The target was a DUF167 domain-containing protein from Archaea.

Target sequence: MKINARVIPGSGRQEIVKINNDFYKIYLKKTPEDNKANFELLKLLKNYFKNSYDFENIKIIKGRFSRNKIVEIK

Starting nanobody, numbered sequentially along the chain: QVQLQESGGGLVQAGGSLRLSCAASGSTFRIDYVGWYRQAPGKEREQVAGISSSDRTDYADSVKGRFTISRDNDTVYLQMNSLKPEDTAVYYCAALIEILSRPGELTLYWGQGTQVTVSS

In silico complex, binder last:
Amino acid sequence: MKINARVIPGSGRQEIVKINNDFYKIYLKKTPEDNKANFELLKLLKNYFKNSYDFENIKIIKGRFSRNKIVEIK
Amino acid sequence: QVQLQESGGGLVQAGGSLRLSCAASGSTFRIDYVGWYRQAPGKEREQVAGISSSDRTDYADSVKGRFTISRDNDTVYLQMNSLKPEDTAVYYCAALIEILSRPGELTLYWGQGTQVTVSS
């Protein structure tokens, strides 16, 4: 499964908003500008999907340094 | 694939110290970020410390000044000093890893956890 993730850092909260099956907005609490933001993103998405899907992996496949990312959940 | 292995947990009296290790093994990889998390019974898992590939560190307020995260190659350490009974938990490492045969792809891996028990 692949989704488009729009990351909104520095919002003061951690929240995932489903726009549709292919597109999610992810609010991050702080304004991390390095690998910490990607770590927080994948941790939040793993927790969000853990009850809905049986998967082994979650990874960023495009947009490592972009606020617009493609995330794969297998 | 990559596997994470925690070690260094155990029983220690309040005021004591422990050093946890998280060793990564498997395919040729780079570690982008490592976080240490803990989970006490009946509580949610919380991050206590993290270290980036550029050695930038961060800490939860509850452990600041007592815990130190560091890195040596593919092993990440958590030095825990001045331990308190409220530090009792299962400690997990989690790593954001790039496997070099698939550049640009970042995967989150979790260790199995190591128990830390601090007696009063």

All structures and changes in binding were computed, and none was measured.

## Step 1: A94V

Nanobody A94, in CDR3, rested against the target's helical residue F39. In a word, the predicted effect of A94V was neutral, and the starting design remained the reference. Valine kept the F39 contact, suggesting that there was room for a larger side chain but little to gain from it.

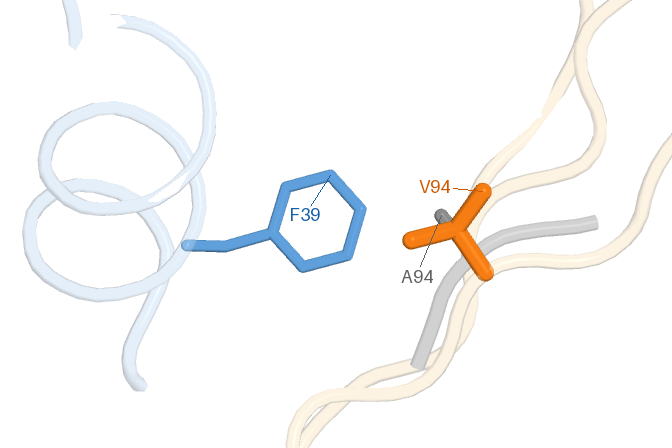
A94V beside target F39, with the old side chain in gray, the new one in orange and target residues in blue. Here and below, any dashes link polar atoms that lie close in one sampled model; the text follows the consensus of the predictions, so the two can differ.

## Step 2: G35Y

G35, in CDR1, only grazed target F39. The G35Y variant's predicted engagement with the target remained steady, and the reference was unchanged. Tyrosine settled against F39, while nanobody D58 lost its salt bridge to target K36. Added aromatic contact at this position apparently brought no net benefit.

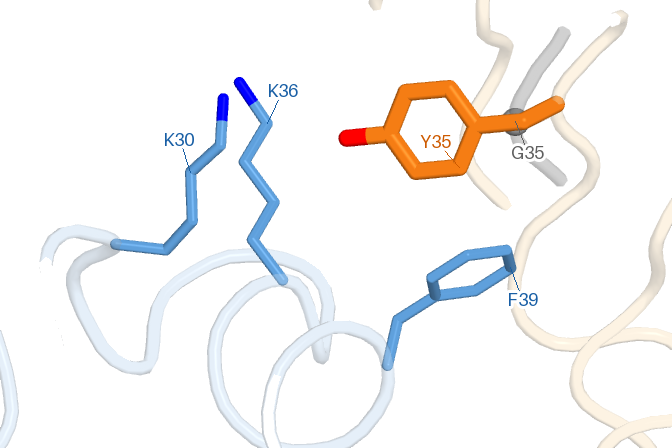
G35Y with target K30, K36 and F39.

## Step 3: Y33T

Y33, in CDR1, lay against target N35, K36 and F39. In terms of predicted binding, Y33T was neither a gain nor a loss, and it was not retained. Threonine still touched F39 and formed a hydrogen bond to the backbone of target D34, which may have offset the loss of the ring's broader contact.

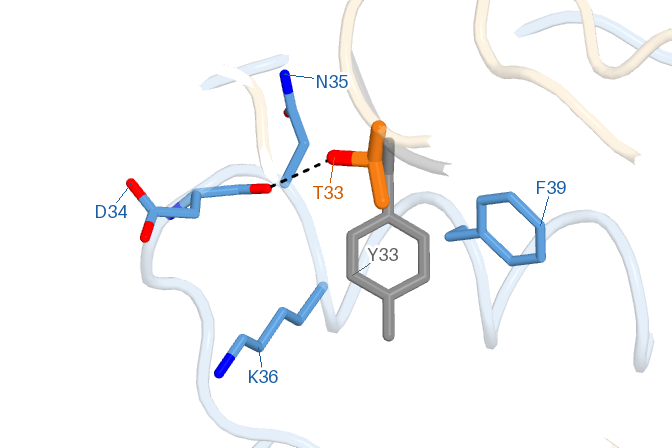
Y33T with target D34, N35, K36 and F39.

## Step 4: G35E

This swap placed an acid at G35, which had made only marginal contact with target F39. Taken alone, G35E was predicted to bind far more tightly, and it became the reference. Glutamate lay against F39 and formed a salt bridge with target K30, although nanobody D32 lost its bridge to target R64. Since tyrosine had also reached F39 without benefit, the gain probably came from placing a negative charge near the target's lysines.

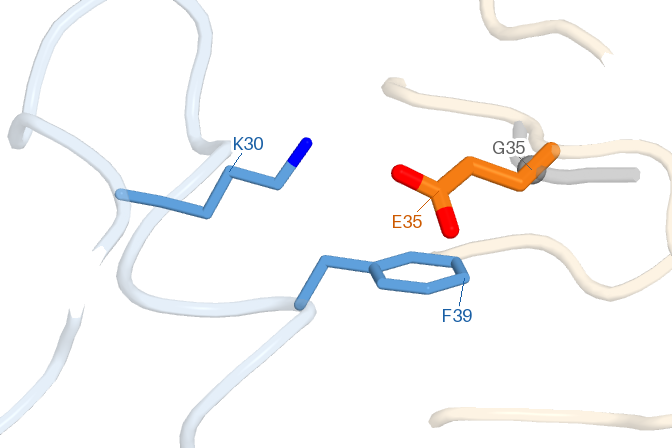
G35E with target K30 and F39.

## Step 5: L108D

L108, in CDR3, sat against F39, L42 and K43 on the target helix. Variant L108D was predicted to be a severely compromised binder and was discarded. The complex could not be modelled reliably, so no new contacts could be assigned. A short, charged side chain was probably a poor substitute for leucine on this largely nonpolar patch, despite the nearby lysine.

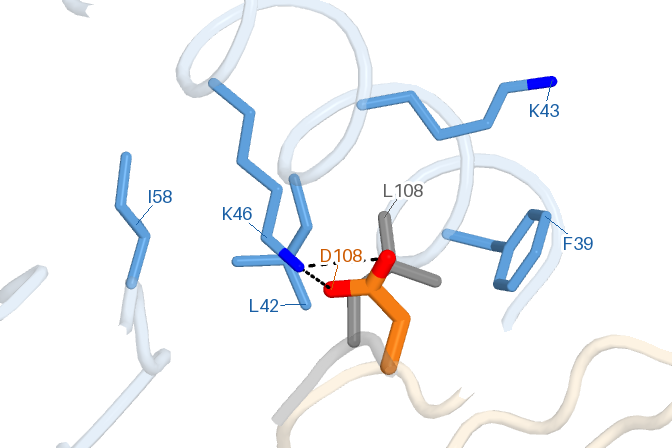
L108D with target F39, L42, K43, K46 and I58.

## Step 6: S52V

S52, in CDR2, touched the target's loop residue D34. The computed effect of S52V was best summed up as neutral, leaving G35E as the reference. Valine retained D34 and also reached target K36, but extra nonpolar contact with these charged residues seemed to be worth little.

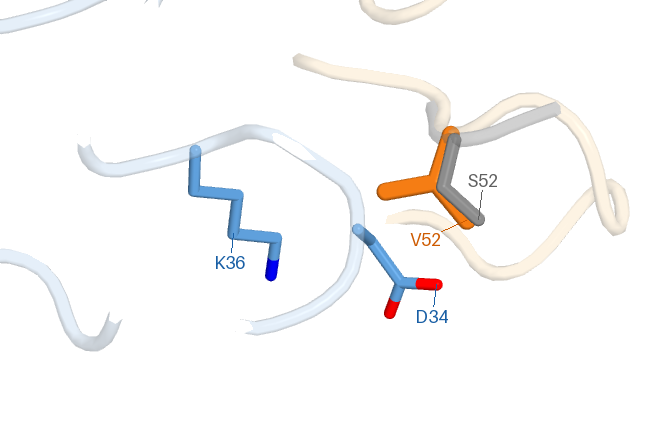
S52V with target D34 and K36.

## Step 7: E105D

E105, in CDR3, formed a salt bridge with K59 and leaned on I61, both in a target strand. The E105D variant's predicted engagement faded, and the swap was dropped. Aspartate kept the I61 contact but lost the bridge. It carries the same charge on a chain one methylene shorter, so reach was the likely limitation.

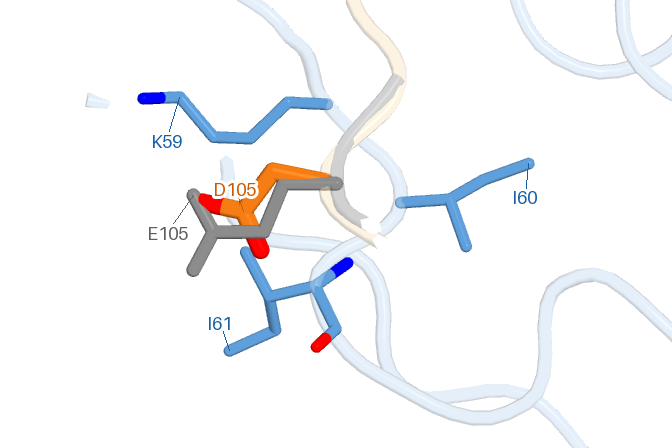
E105D with target K59, I60 and I61.

## Step 8: E98Y

E98, in CDR3, was paired with target R64 through a salt bridge. For predicted binding, E98Y was level with the reference and was not adopted. Tyrosine made no lasting target contact. However, R64 gained a salt bridge from nanobody D32 and a hydrogen bond from the backbone of nanobody P103, which may have compensated.

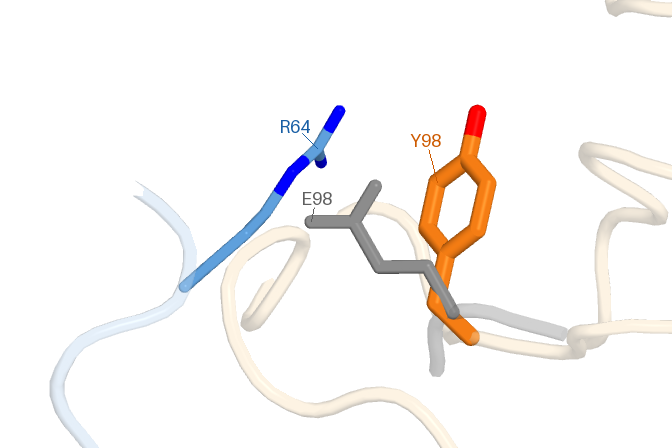
E98Y with target R64.

## Step 9: L108Q

This swap put a neutral, polar side chain at L108, against target F39, L42 and K43. On its own, L108Q was expected to bind far less tightly than the reference and was rejected. Glutamine touched the same residues and added hydrogen bonds involving the backbone of target F39 and the residue K46 beyond it. As with aspartate, the likely cost was covering a nonpolar surface with a polar group, for which the new bonds did not appear to pay.

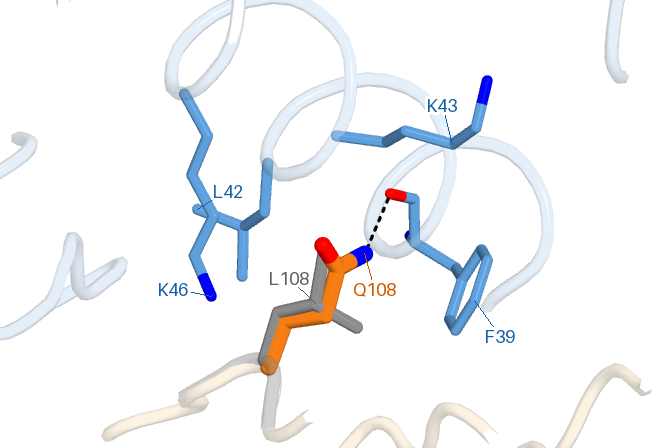
L108Q with target F39, L42, K43 and K46.

## Step 10: Y33M

In the current reference, Y33 contacted target K36 and F39. Variant Y33M behaved as a weaker binder in the predictions and was set aside. Methionine kept both contacts, but nanobody E35 lost its bridge to target K30, and nanobody A94 and L96 lost contact with target F39 and N38, respectively. The cost may therefore have arisen indirectly, through neighbouring residues.

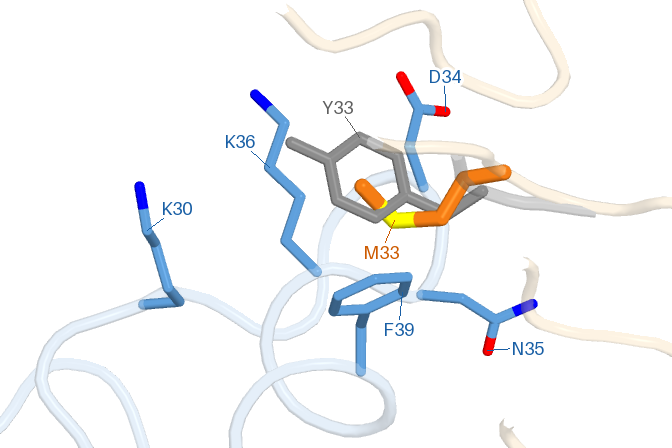
Y33M with target K30, D34, N35, K36 and F39.

## Step 11: D32E

D32, in CDR1, touched and hydrogen-bonded to target N35. In a word, predicted binding with D32E was better, and G35E+D32E became the reference. Glutamate preserved the N35 interactions and added a salt bridge to target R64, probably because of its greater reach. Other pairings shifted too: nanobody E35 moved from target K30 to K43, and nanobody D58 took up K30. Nanobody R45 came close to the like-charged target K46, without cancelling the gain.

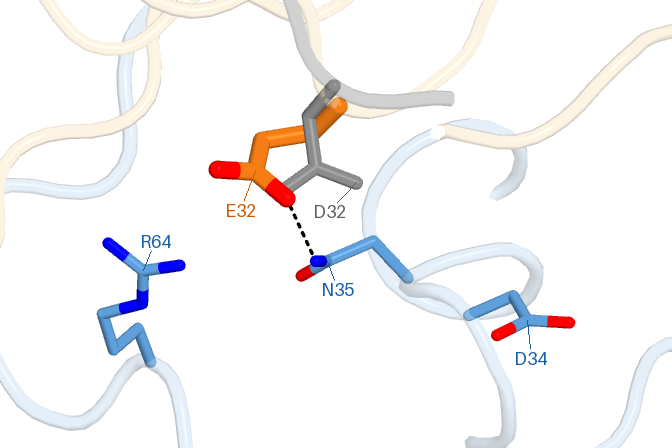
D32E with target D34, N35 and R64.

## Step 12: G104S

G104, in CDR3, only brushed target I60 and R64. Predicted engagement weakened in the G104S variant, so glycine was kept. Serine made similarly faint contacts, now including target I61, while nanobody L108 lost contact with target K46. The local contacts did not explain the decline, though the loop may need a backbone shape that glycine adopts most easily.

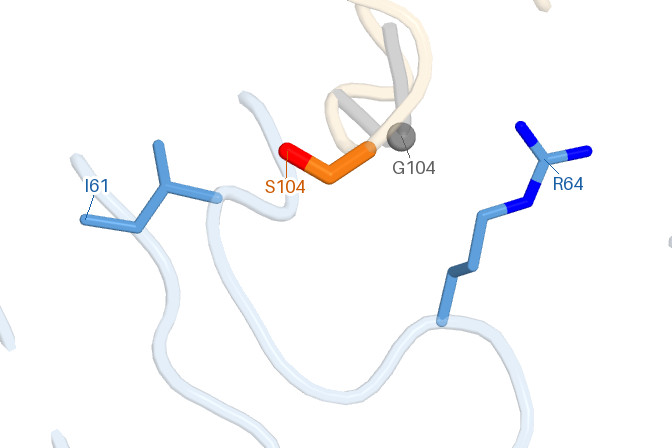
G104S with target I61 and R64.

## Step 13: L106F

L106, in CDR3, lay against target N38 and R64, and its backbone hydrogen-bonded to that of target I60. In terms of predicted binding, L106F was a large setback, and the reference stood. Phenylalanine retained the backbone bond and the R64 contact but lost N38. The rigid ring probably fitted the space between the target's helix and loop less well than leucine.

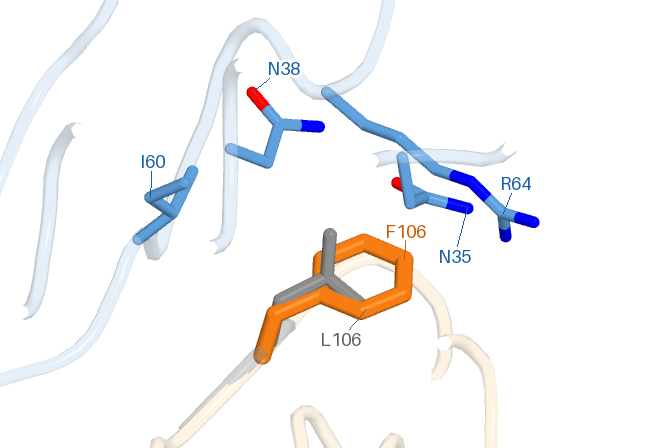
L106F with target N35, N38, I60 and R64.

## Step 14: Y33K

This swap introduced a positive charge at Y33, next to target K36 and F39. By itself, Y33K was predicted to bind less tightly and was not kept. Lysine touched only F39, and nanobody E35 lost its bridge to target K43. Repulsion from the lysine-rich target surface may have added to the cost of removing tyrosine.

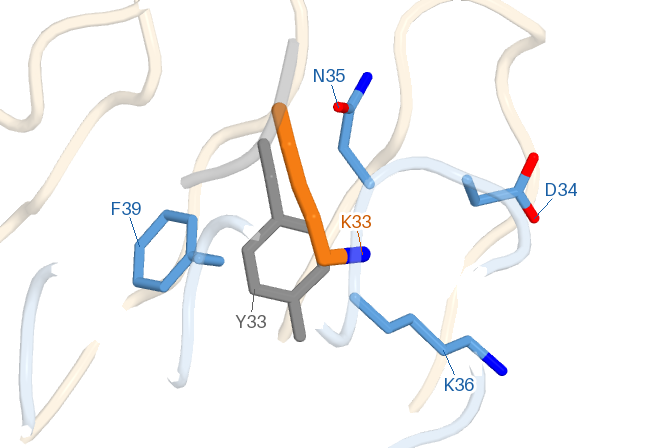
Y33K with target D34, N35, K36 and F39.

## Step 15: T107F

T107, in CDR3, rested against target K59. Variant T107F was modelled as a much poorer binder and was discarded. Phenylalanine still touched K59, so the direct contact offered no explanation. Threonine favors an extended backbone, and replacing it may have disturbed the flanking nanobody leucines, whose backbones bonded to the target strand in the reference.

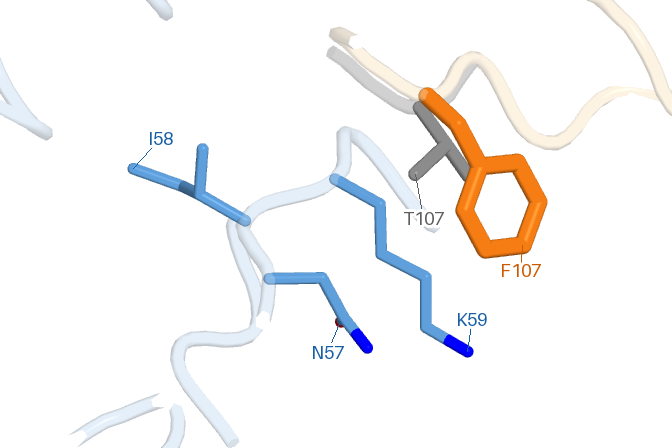
T107F with target N57, I58 and K59.

## Step 16: Y33F

This swap removed only the hydroxyl from Y33, whose side chain lay against target K36 and F39. The predicted result for Y33F was, in short, far worse, and tyrosine stayed. Phenylalanine kept both contacts and added target N35, while nanobody E35 lost its bridge to target K43. These changes did not account for so large a decline. Threonine, the only tolerated replacement, also carried a hydroxyl, but it had been tested in the starting design, so a need for that group remained tentative.

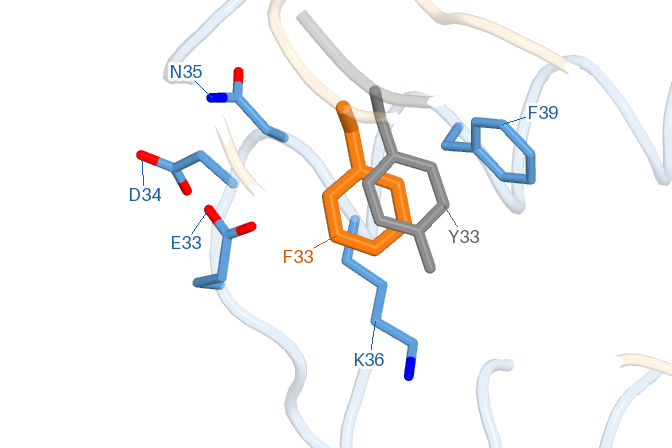
Y33F with target E33, D34, N35, K36 and F39.

## Step 17: G104W

This swap placed a bulky ring at G104, which had only skimmed target I60 and R64. The G104W variant's predicted engagement fell sharply, and the reference was retained. Tryptophan came near target I61 and F65 as well but made no substantial contact. Together with serine's smaller penalty, this suggested that the loop accommodated a side chain poorly here, especially a large one.

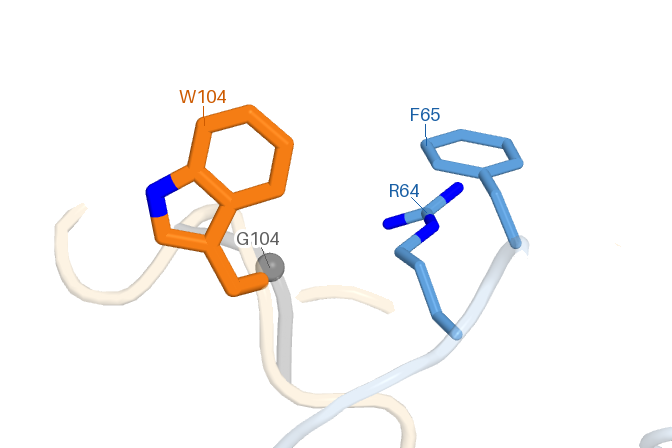
G104W with target R64 and F65.

## Step 18: L108Y

In the current reference, L108 contacted target F39, L42, K43, K46 and I58, and shared a backbone hydrogen bond with I58. For predicted binding, L108Y was a major loss and was rejected. Tyrosine kept the helix contacts but lost both interactions with I58. With the aspartate and glutamine results, this implied that the site favored both the nonpolar character and the compact shape of leucine.

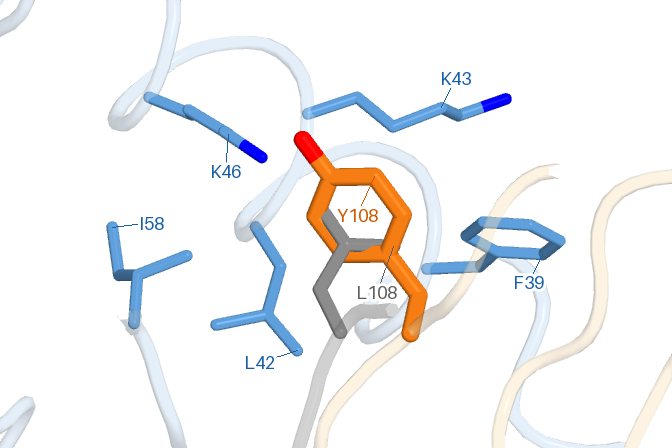
L108Y with target F39, L42, K43, K46 and I58.

## Step 19: E35I

Nanobody E35 lay against target F39 and formed a salt bridge with target K43. Taken alone, E35I was expected to bind far less tightly, so glutamate was kept. Isoleucine preserved the F39 contact but could not form the bridge, and nanobody D58 lost its pairing with target K30. As the earlier swaps here had suggested, charge appeared to matter more than contact with F39.

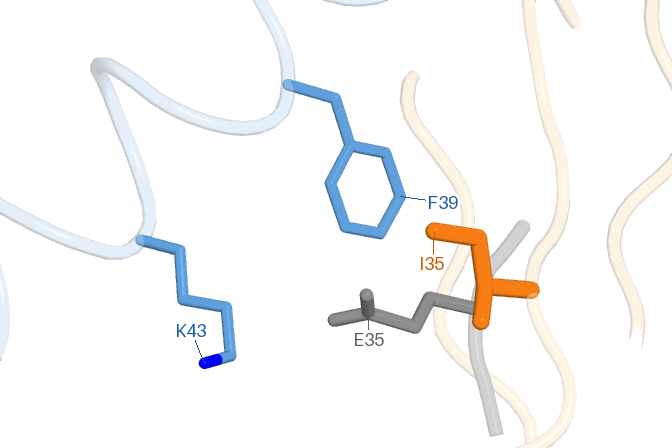
E35I with target F39 and K43.

## Final design and target preferences

The best design was G35E+D32E, which had a confidently modelled interface and was predicted to bind far better than the starting nanobody.

Final sequence: QVQLQESGGGLVQAGGSLRLSCAASGSTFRIEYVEWYRQAPGKEREQVAGISSSDRTDYADSVKGRFTISRDNDTVYLQMNSLKPEDTAVYYCAALIEILSRPGELTLYWGQGTQVTVSS

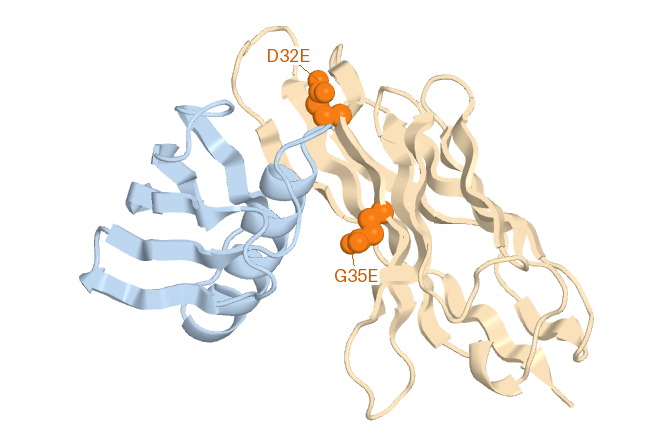
The final complex, with the target in pale blue, the nanobody in pale orange and the side chains that differ from the start as orange spheres.

The predictions favored a closely fitted nonpolar core with long acidic side chains around it. In the core, nanobody L108 covered target F39, L42 and I58, and L106 sat between target N38 and R64, with both leucines hydrogen-bonding through their backbones to the target strand. Glutamate was favored at nanobody position 35, within reach of target K30 or K43. It was also preferred to aspartate at position 32, facing target R64, and at position 105, facing target K59.

The predictions also favored keeping nanobody Y33, G104 and T107, although the reasons were less clear. Positions 52, 94 and 98 each tolerated the swap tested without benefit. The changes to avoid were polar or aromatic residues at 108, added bulk at 104, 106 or 107, methionine, lysine or phenylalanine at 33, shorter acids at 32 or 105, and loss of the negative charge at 35.